# Minibinder design against glycine cleavage system H protein

The target was the glycine cleavage system H protein from Rhabditida.

Target sequence: MSFLSRFIPTVTARTAIRFASNGRLYTKKHEWIVVNQSVGTVGITDFATEQLGDVVFIELPEAGVEIEKGDSTGAVESVKAASDIYAPVSGKILEKNTKLEDEPGIINKSPLEKGWLYRLEITSNEQLNELLTEEQYNKFKSEEEAEH

Starting minibinder: HLDEPLFERVLGEPEAVVNPAFDDILDRYRRAGDHHRFDNVHAGRPKAMENVRAVAERTALELQ

In silico complex, binder last:
Amino acid sequence: MSFLSRFIPTVTARTAIRFASNGRLYTKKHEWIVVNQSVGTVGITDFATEQLGDVVFIELPEAGVEIEKGDSTGAVESVKAASDIYAPVSGKILEKNTKLEDEPGIINKSPLEKGWLYRLEITSNEQLNELLTEEQYNKFKSEEEAEH
Amino acid sequence: HLDEPLFERVLGEPEAVVNPAFDDILDRYRRAGDHHRFDNVHAGRPKAMENVRAVAERTALELQ
């Protein structure tokens, strides 16, 4: 059987890498990350901000802190809820979005762009492959809502 | 009908009123011995309360 060589095309691997490097990736905790080279920009999704309501306070990680995937890096408080922020991948914090310390409501207005939380130098690119694509995240959200 | 800001009714218990769930986060930091993060978050409470008041005032205006 010579079929197996036809089921492992180089194009598929290249396509997967392209989506991971150019697209927004997600966690099941409603964080997103966008990667440019070795630097990841992290935020929370618009779905998360809709569930939270008006954000009134945010704790952000300090530059230089080393984090591991799944570590608590901060916390967000709204008028009706509070939630931890978890690291989508391991790395070292480069900077935080200091505008959010003055105007946390930017998270509500622009969660996917101006409302970014922090940037990190990624130390394990393999962990990016463990994250959800936008399509997988949308499916996860739908299934989670149906269970409640 | 706006004799009291919505913010003040929400803040009947000053420290606990903003969001009781956030106190659980602070308690976790205390139990883990993460005094640095606890102190930073706790120091931010006055600003958080100021922001709650701004939200409540905005909401009251939108209801007019």
């Amino acid at each position: 059987m010579s079929f197996l060589s036809r089921f492992i095309p180089t194009v598929t691997a290249r396509t997967a890498i392209r989506f991971a490097s150019n697209g927004r990736l997600y966690t099941k905790k409603h964080e997103w990350i966008v990667v440019n080279q070795s630097v990841g920009t992290v935020g929370i999704t618009d779905f998360a901000t809709e569930q939270l309501g008006d954000v009134v306070f945010i704790e952000l990680p300090e530059a230089g802190v080393e984090i591991e995937k799944g570590d608590s890096t901060g916390a967000v408080e709204s008028v009706k809820a509070a939630s931890d922020i978890y690291a989508p991948v391991s790395g070292k914090i480069l900077e935080k979005n200091t505008k959010l310390e003055d105007e946390p409501g930017i998270i509500n207005k622009s969660p996917l762009e101006k409302g970014w939380l922090y940037r990190l130098e990624i130390t394990s690119n393999e962990q990016l492959n463990e994250l959800l694509t936008e399509e997988q995240y949308n499916k996860f959200k739908s299934e989670e809502e149906a269970e409640h | 009908h706006l004799d009291e800001p919505l913010f003040e009714r929400v803040l009947g218990e000053p420290e606990a009123v903003v969001n009781p769930a956030f106190d659980d986060i602070l308690d976790r930091y205390r139990r883990a011995g993460d005094h640095h993060r606890f102190d930073n978050v706790h120091a931010g409470r006055p600003k958080a309360m100021e922001n709650v008041r701004a939200v409540a005032e905005r909401t009251a205006l939108e209801l007019q």

All structures were computed rather than measured, and each change in binding reflects how a structure prediction model rated that variant's interface.

## Helix 1 and the target strands around E77

The first trial made the replacement I25R in the binder's helix 1, where the isoleucine rested against target A75. Predicted binding was essentially unchanged, and the starting sequence remained the working design. The arginine kept the A75 contact, lay against target E77 and formed salt bridges with target E59 and E77. However, the pose shifted, and binder N19 and F22 lost their contacts with target A81 and A82, which may have offset the new charge pairs.

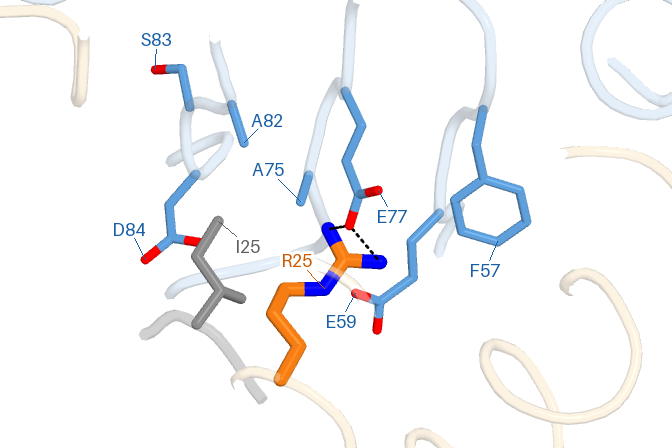
I25R near target E59, A75 and E77, with the old side chain in gray, the new one in orange and target residues in blue. In every panel, a dashed line is a polar contact in that particular model; the discussion ignores those that don't recur across predictions.

D24A replaced a helix 1 aspartate that had no steady contact with the target. Predicted binding improved greatly, and this variant became the working design. The alanine made no steady contact either, but the binder settled differently. Its V17, I25 and N51 gained contacts with target K80, E77 and P104, respectively, while its N19 and F22 let go of target A81 and A82. The effect was probably indirect: alanine favors a helix more than aspartate does, and removing a negative charge may suit this acidic target surface.

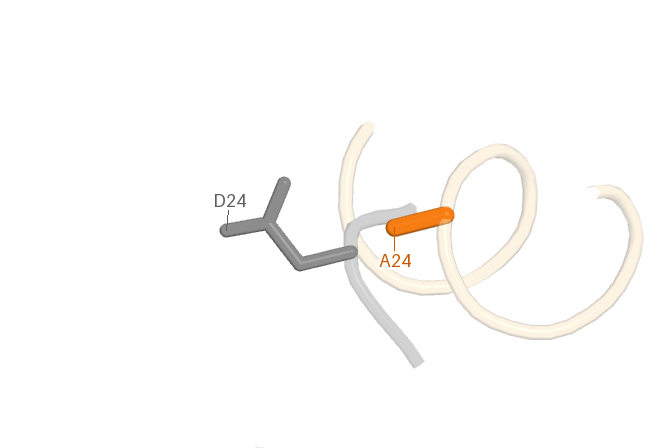
D24A, with no target residue close enough to be drawn.

I25R was then tried on the D24A background, where the isoleucine packed against target E77. This time the variant ranked far worse. The arginine touched target A75 and paired with E77 in a shifted pose, without the bridge to E59 seen earlier. An added salt bridge had helped on neither background, and the isoleucine's fit may have mattered more in the pose that came with D24A.

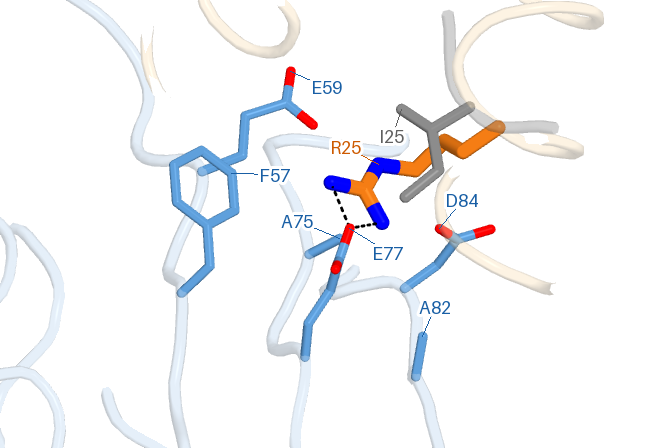
I25R on the D24A background, near target E59, A75 and E77.

F22L changed the helix 1 phenylalanine that lay against target F57 and E77. The variant was a poorer predicted binder and was not kept. Leucine touched target E77 and A82 but no longer reached F57. The binder moved toward target A81 and A82, losing the contacts of its V17 with target V79 and K80 and of its I25 with target E77. The aromatic ring probably helped hold helix 1 in place against target F57.

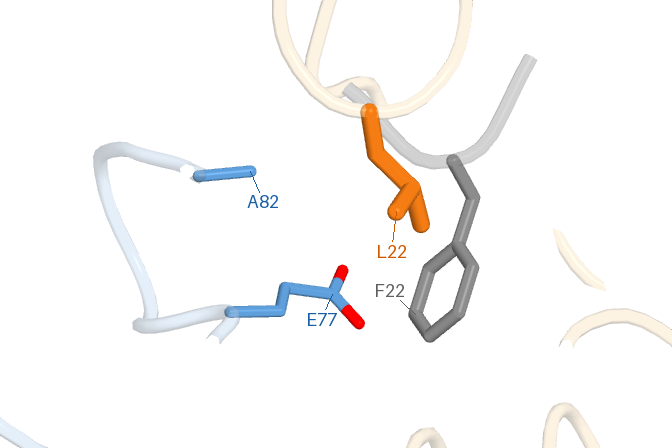
F22L with target E77 and A82, the old binder laid onto the new pose.

## Binder positions outside the contact surface

In helix 2, F38Y added a hydroxyl group to a ring with no steady target contact. It made no appreciable difference to predicted binding, so the working design kept F38. The tyrosine also stayed clear of the target, consistent with a conservative change away from the interface.

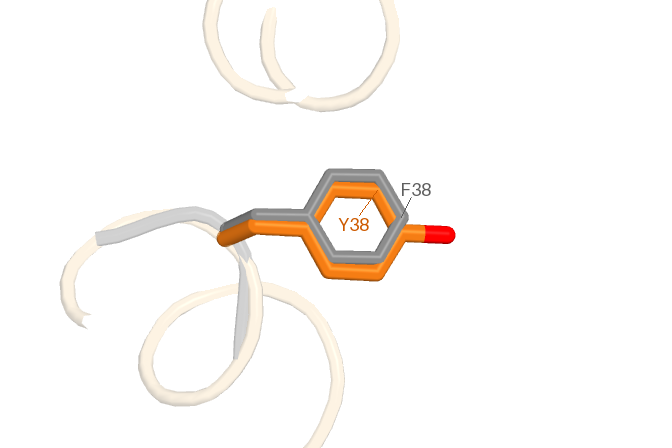
F38Y, with no target residue near enough to be shown.

E13Q removed the charge from a helix 1 glutamate that likewise lacked a steady partner on the target. The replacement was expected to reduce affinity sharply and was dropped. Glutamine made no steady contact, yet the pose shifted, separating binder V17 from target K80 and binder I25 from target E77. Direct contacts at position 13 do not explain this, although the glutamate may have supported the binder's own conformation.

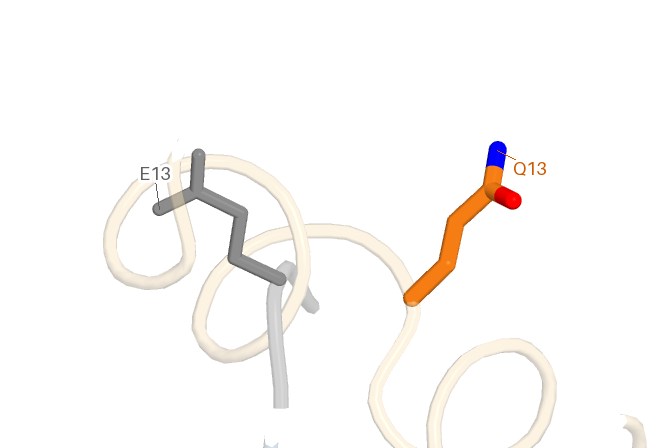
E13Q, with the old binder laid onto the new pose and no target residue close enough to be drawn.

## Helix 2 along target V56 and E59

V52L enlarged a helix 2 side chain that packed against target V56. The variant was predicted to bind much worse. Leucine touched both V56 and V79 on the target, and in the altered pose binder L6 reached target V79 and binder A21 reached target E77. Binder V17 lost target V79 and K80, and binder I25 lost target E77. The longer side chain seems to have intruded where helix 1 had met the target.

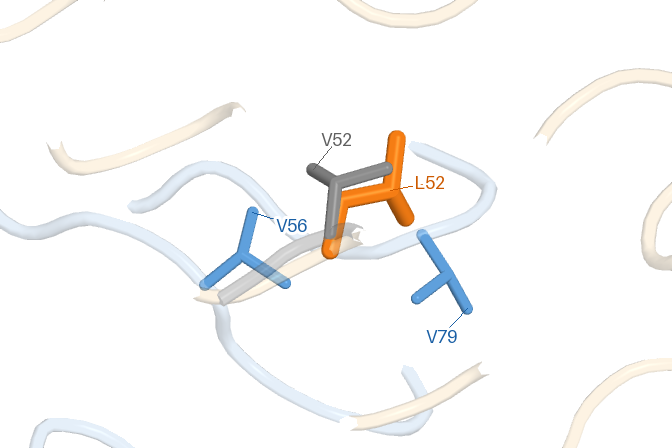
V52L beside target V56 and V79.

The neighboring binder residue, N51, hydrogen-bonded to the backbone of target V56 and packed against target V56 and P104. With N51L, predicted binding was greatly reduced. Leucine preserved both packing contacts, and binder A21 and H36 gained contacts with target E77 and E62, but the hydrogen bond was gone. A nonpolar side chain probably left that part of the target backbone without a suitable partner.

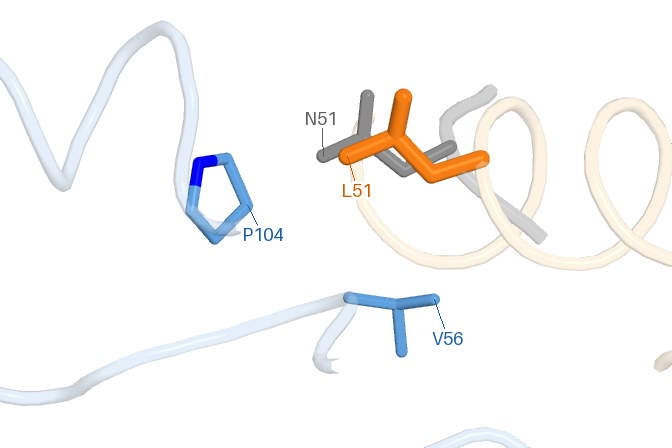
N51L next to target V56 and P104.

R37Q replaced a helix 2 arginine that formed a salt bridge with target E59, lay against target S72 and hydrogen-bonded to both its side chain and its backbone. This variant ranked far below the working design. It could not be placed on the target with confidence, so its contacts were uncertain. Glutamine is shorter and uncharged, and presumably could not serve E59 and S72 together as arginine had.

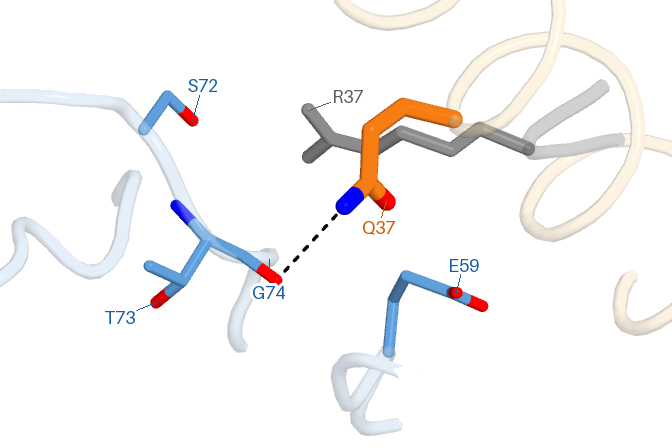
R37Q with target E59, S72, T73 and G74.

## The target's E77–K80 stretch and the surface from D54 to F57

I25M put a flexible, unbranched side chain in place of the isoleucine on target E77. The result was a much poorer predicted binder. Methionine packed against target F57 instead, and the pose changed: binder L2 and L6 met target V79, with L6 also touching K80, while binder V17 lost target K80 and binder V41 lost target F57. Together with I25R, this suggested that the working design's pose favored a compact, branched residue over a long one here.

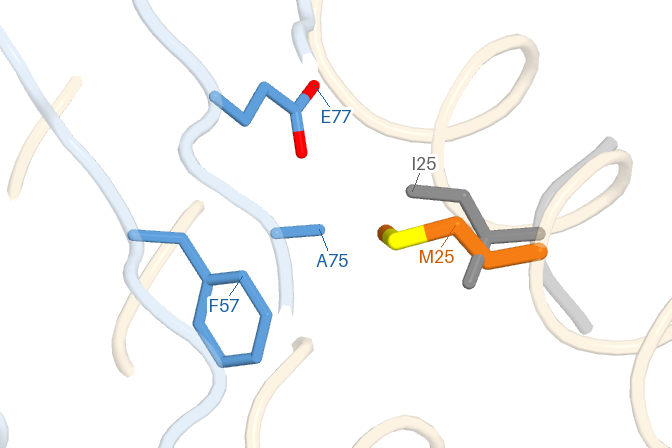
I25M among target F57, A75 and E77.

E13F placed an aromatic ring at position 13, where the glutamate had no steady target contact. Predicted binding fell steeply, and no reliable pose emerged, so contacts could not explain the loss. Both replacements at this position had removed a negative charge, which hinted that the charge mattered indirectly.

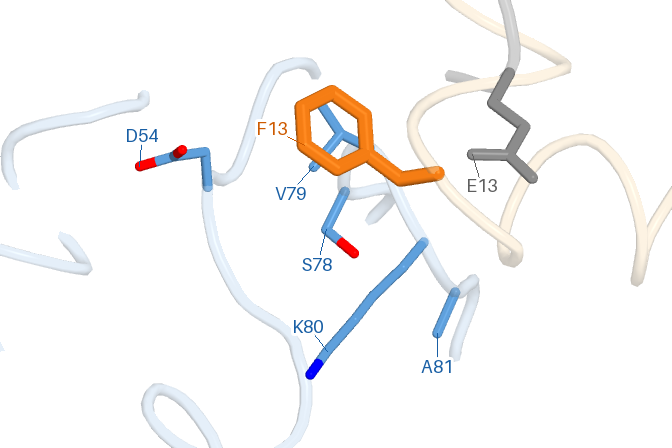
E13F, with the variant laid onto the earlier design's pose near target D54 and S78 through A81.

R58Q neutralized the helix 2 arginine that formed a salt bridge with target D54. The variant was predicted to bind far worse. Glutamine found no steady partner on the target. The missing salt bridge was the visible difference, but this trial alone could not separate its loss from other effects of glutamine.

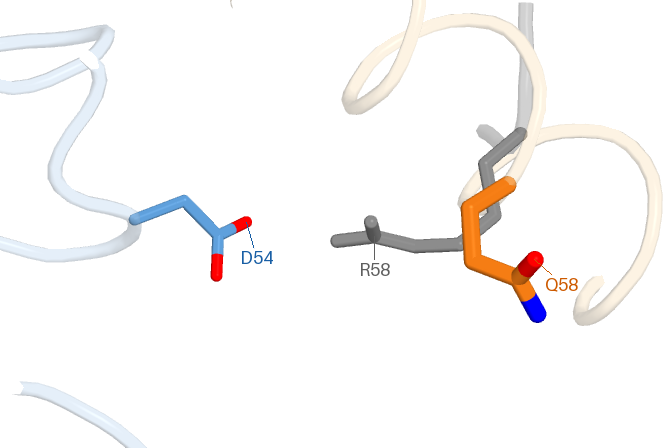
R58Q opposite target D54.

N51R offered a long, charged side chain in place of the asparagine that bonded to the target V56 backbone and touched V56 and P104. It too ranked far worse. Arginine kept these interactions and added hydrogen bonds to the backbone of target E101 and D102, but the pose shifted and binder V17 came off target V79. Taken with N51L, the result suggested that this site needed a side chain both polar and small.

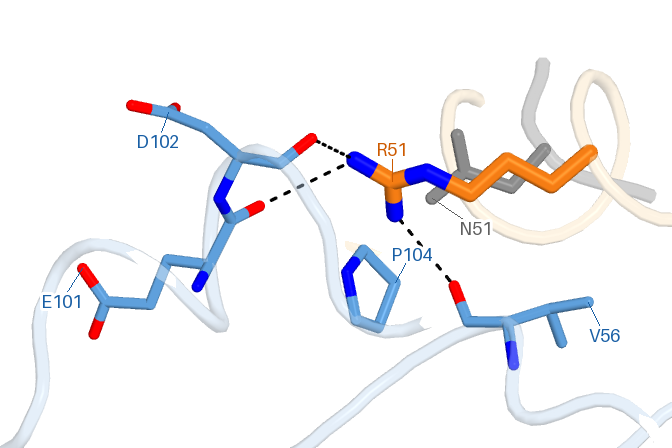
N51R with target V56, E101, D102 and P104.

P14F replaced the helix 1 proline that packed against target V79. The replacement was expected to enhance affinity, and the working design became D24A+P14F. Phenylalanine touched the same valine, with no new partners. Its larger nonpolar surface may have covered V79 better, and removing a proline may also have steadied the helix.

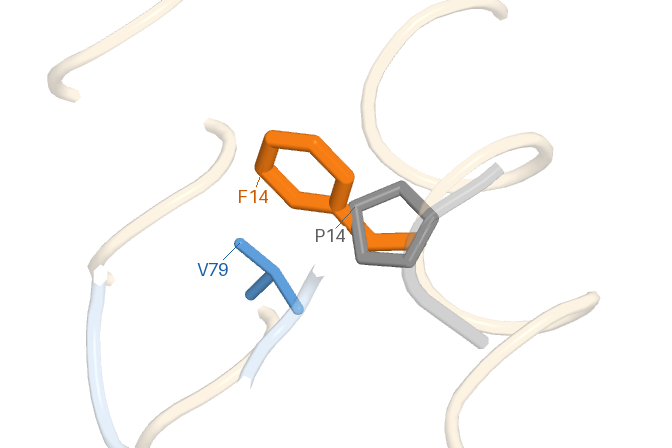
P14F against target V79.

## Target F57 and the flanking aspartates

A48G removed the helix 2 methyl group that rested on target F57. Predicted binding stayed about level with that of D24A+P14F, and A48 was retained. Glycine only grazed target V56 and F57. The methyl contact apparently contributed little, perhaps because binder F22 and V41 also covered F57.

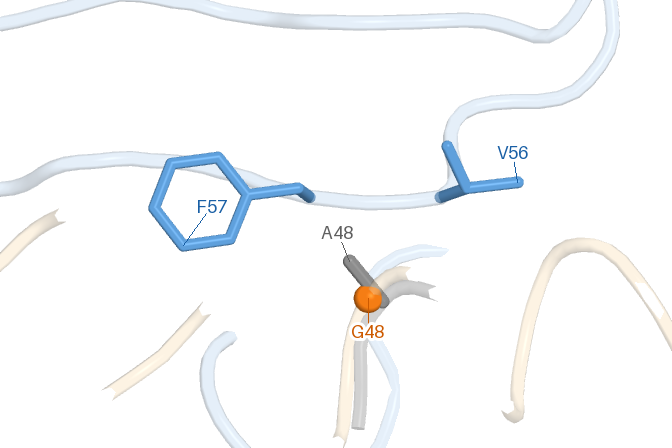
A48G near target V56 and F57.

R58M exchanged the arginine paired with target D54 for a nonpolar chain. The variant ranked about the same and was not carried forward. Methionine had no steady target contact, while binder K47 gained a hydrogen bond to the backbone of target D102. The salt bridge was therefore dispensable in this model, and its loss alone seemed an incomplete explanation for R58Q. The K47 bond or the presence of F14, which the R58Q variant lacked, may have compensated.

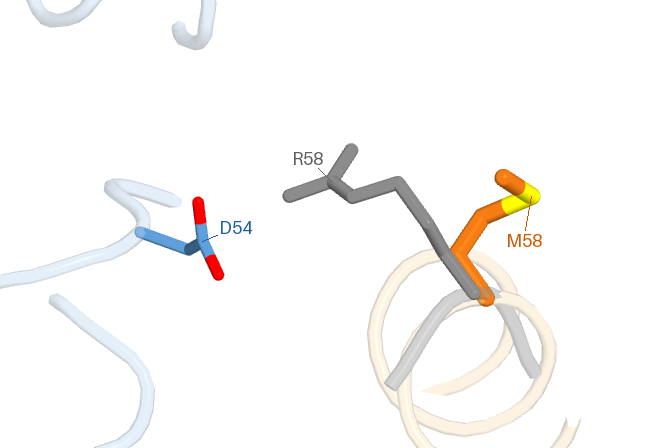
R58M opposite target D54.

F22D introduced a carboxylate where the binder's phenylalanine packed against target F57 and E77. Predicted binding was severely reduced, and F22 stayed. The aspartate lost that packing and sat close to the like charge of target E77, with only a new contact between binder K47 and target D102 in return. As with F22L, losing the ring probably hurt, and here charge repulsion likely added to the cost.

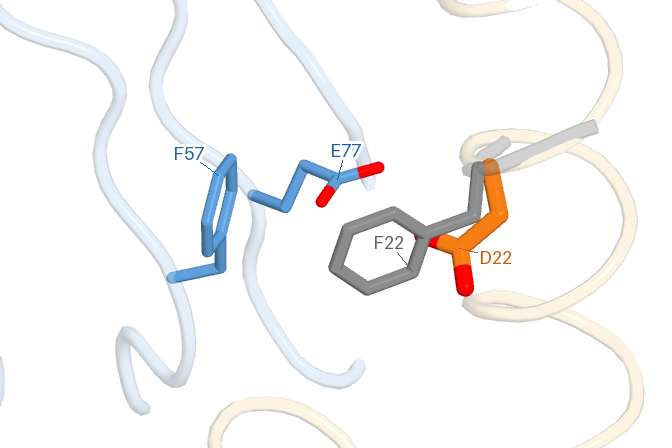
F22D beside target F57 and E77.

R28N shortened and neutralized the helix 1 arginine that formed a salt bridge with target D84. Predicted binding was largely unaffected, and the working design kept R28. Asparagine made no steady target contact, suggesting that this charge pair added little.

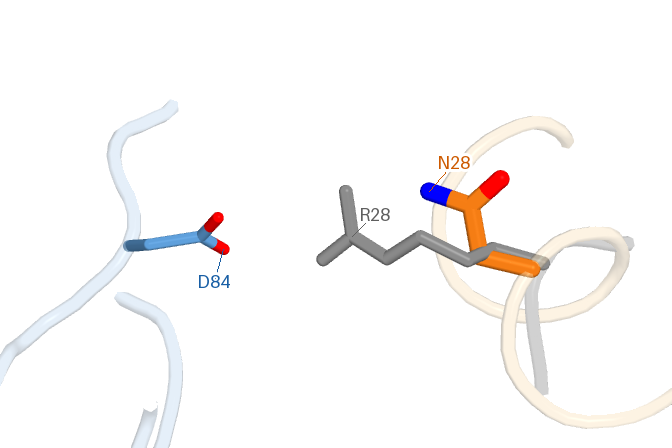
R28N near target D84.

## The resulting complex

The best design overall was D24A+P14F, which ranked far better than the starting minibinder and had a confidently predicted interface.

Final sequence: HLDEPLFERVLGEFEAVVNPAFDAILDRYRRAGDHHRFDNVHAGRPKAMENVRAVAERTALELQ

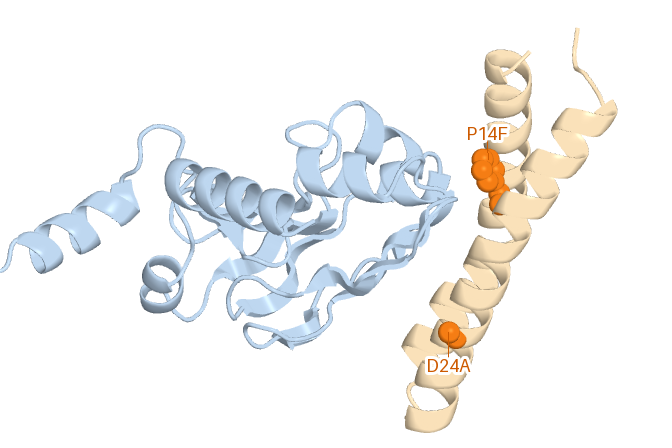
The whole final complex, with the target in pale blue, the binder in pale orange and the side chains that differ from the start as orange spheres.

## What the target wanted from a binder

The predictions favored closely fitted nonpolar packing over target V56, F57, E77 and V79. On the binder, that meant an aromatic ring at 22 against target F57 and E77, isoleucine at 25, the compact valine at 52 against target V56, and phenylalanine over proline at 14 against target V79. The contacts of binder V17 with target V79 and K80 were often disrupted in poorer predicted binders, although V17 itself was never replaced.

Among polar contacts, the predictions favored arginine at binder position 37 for target E59 and S72, and the small asparagine at 51 for the target V56 backbone. The salt bridge to target D84 appeared optional, and the evidence for the one to target D54 was mixed. Away from direct contact, alanine was strongly preferred to aspartate at binder position 24, while glutamate at 13 was worth keeping, so removing negative charge was no general rule.

The changes to avoid, on these predictions, were an acidic side chain facing target E77, loss of the ring at 22 or the arginine at 37, a nonpolar residue at 51, and longer side chains at 25, 51 or 52. Those longer residues could reach new partners, but they shifted the pose and ranked no better, usually far worse.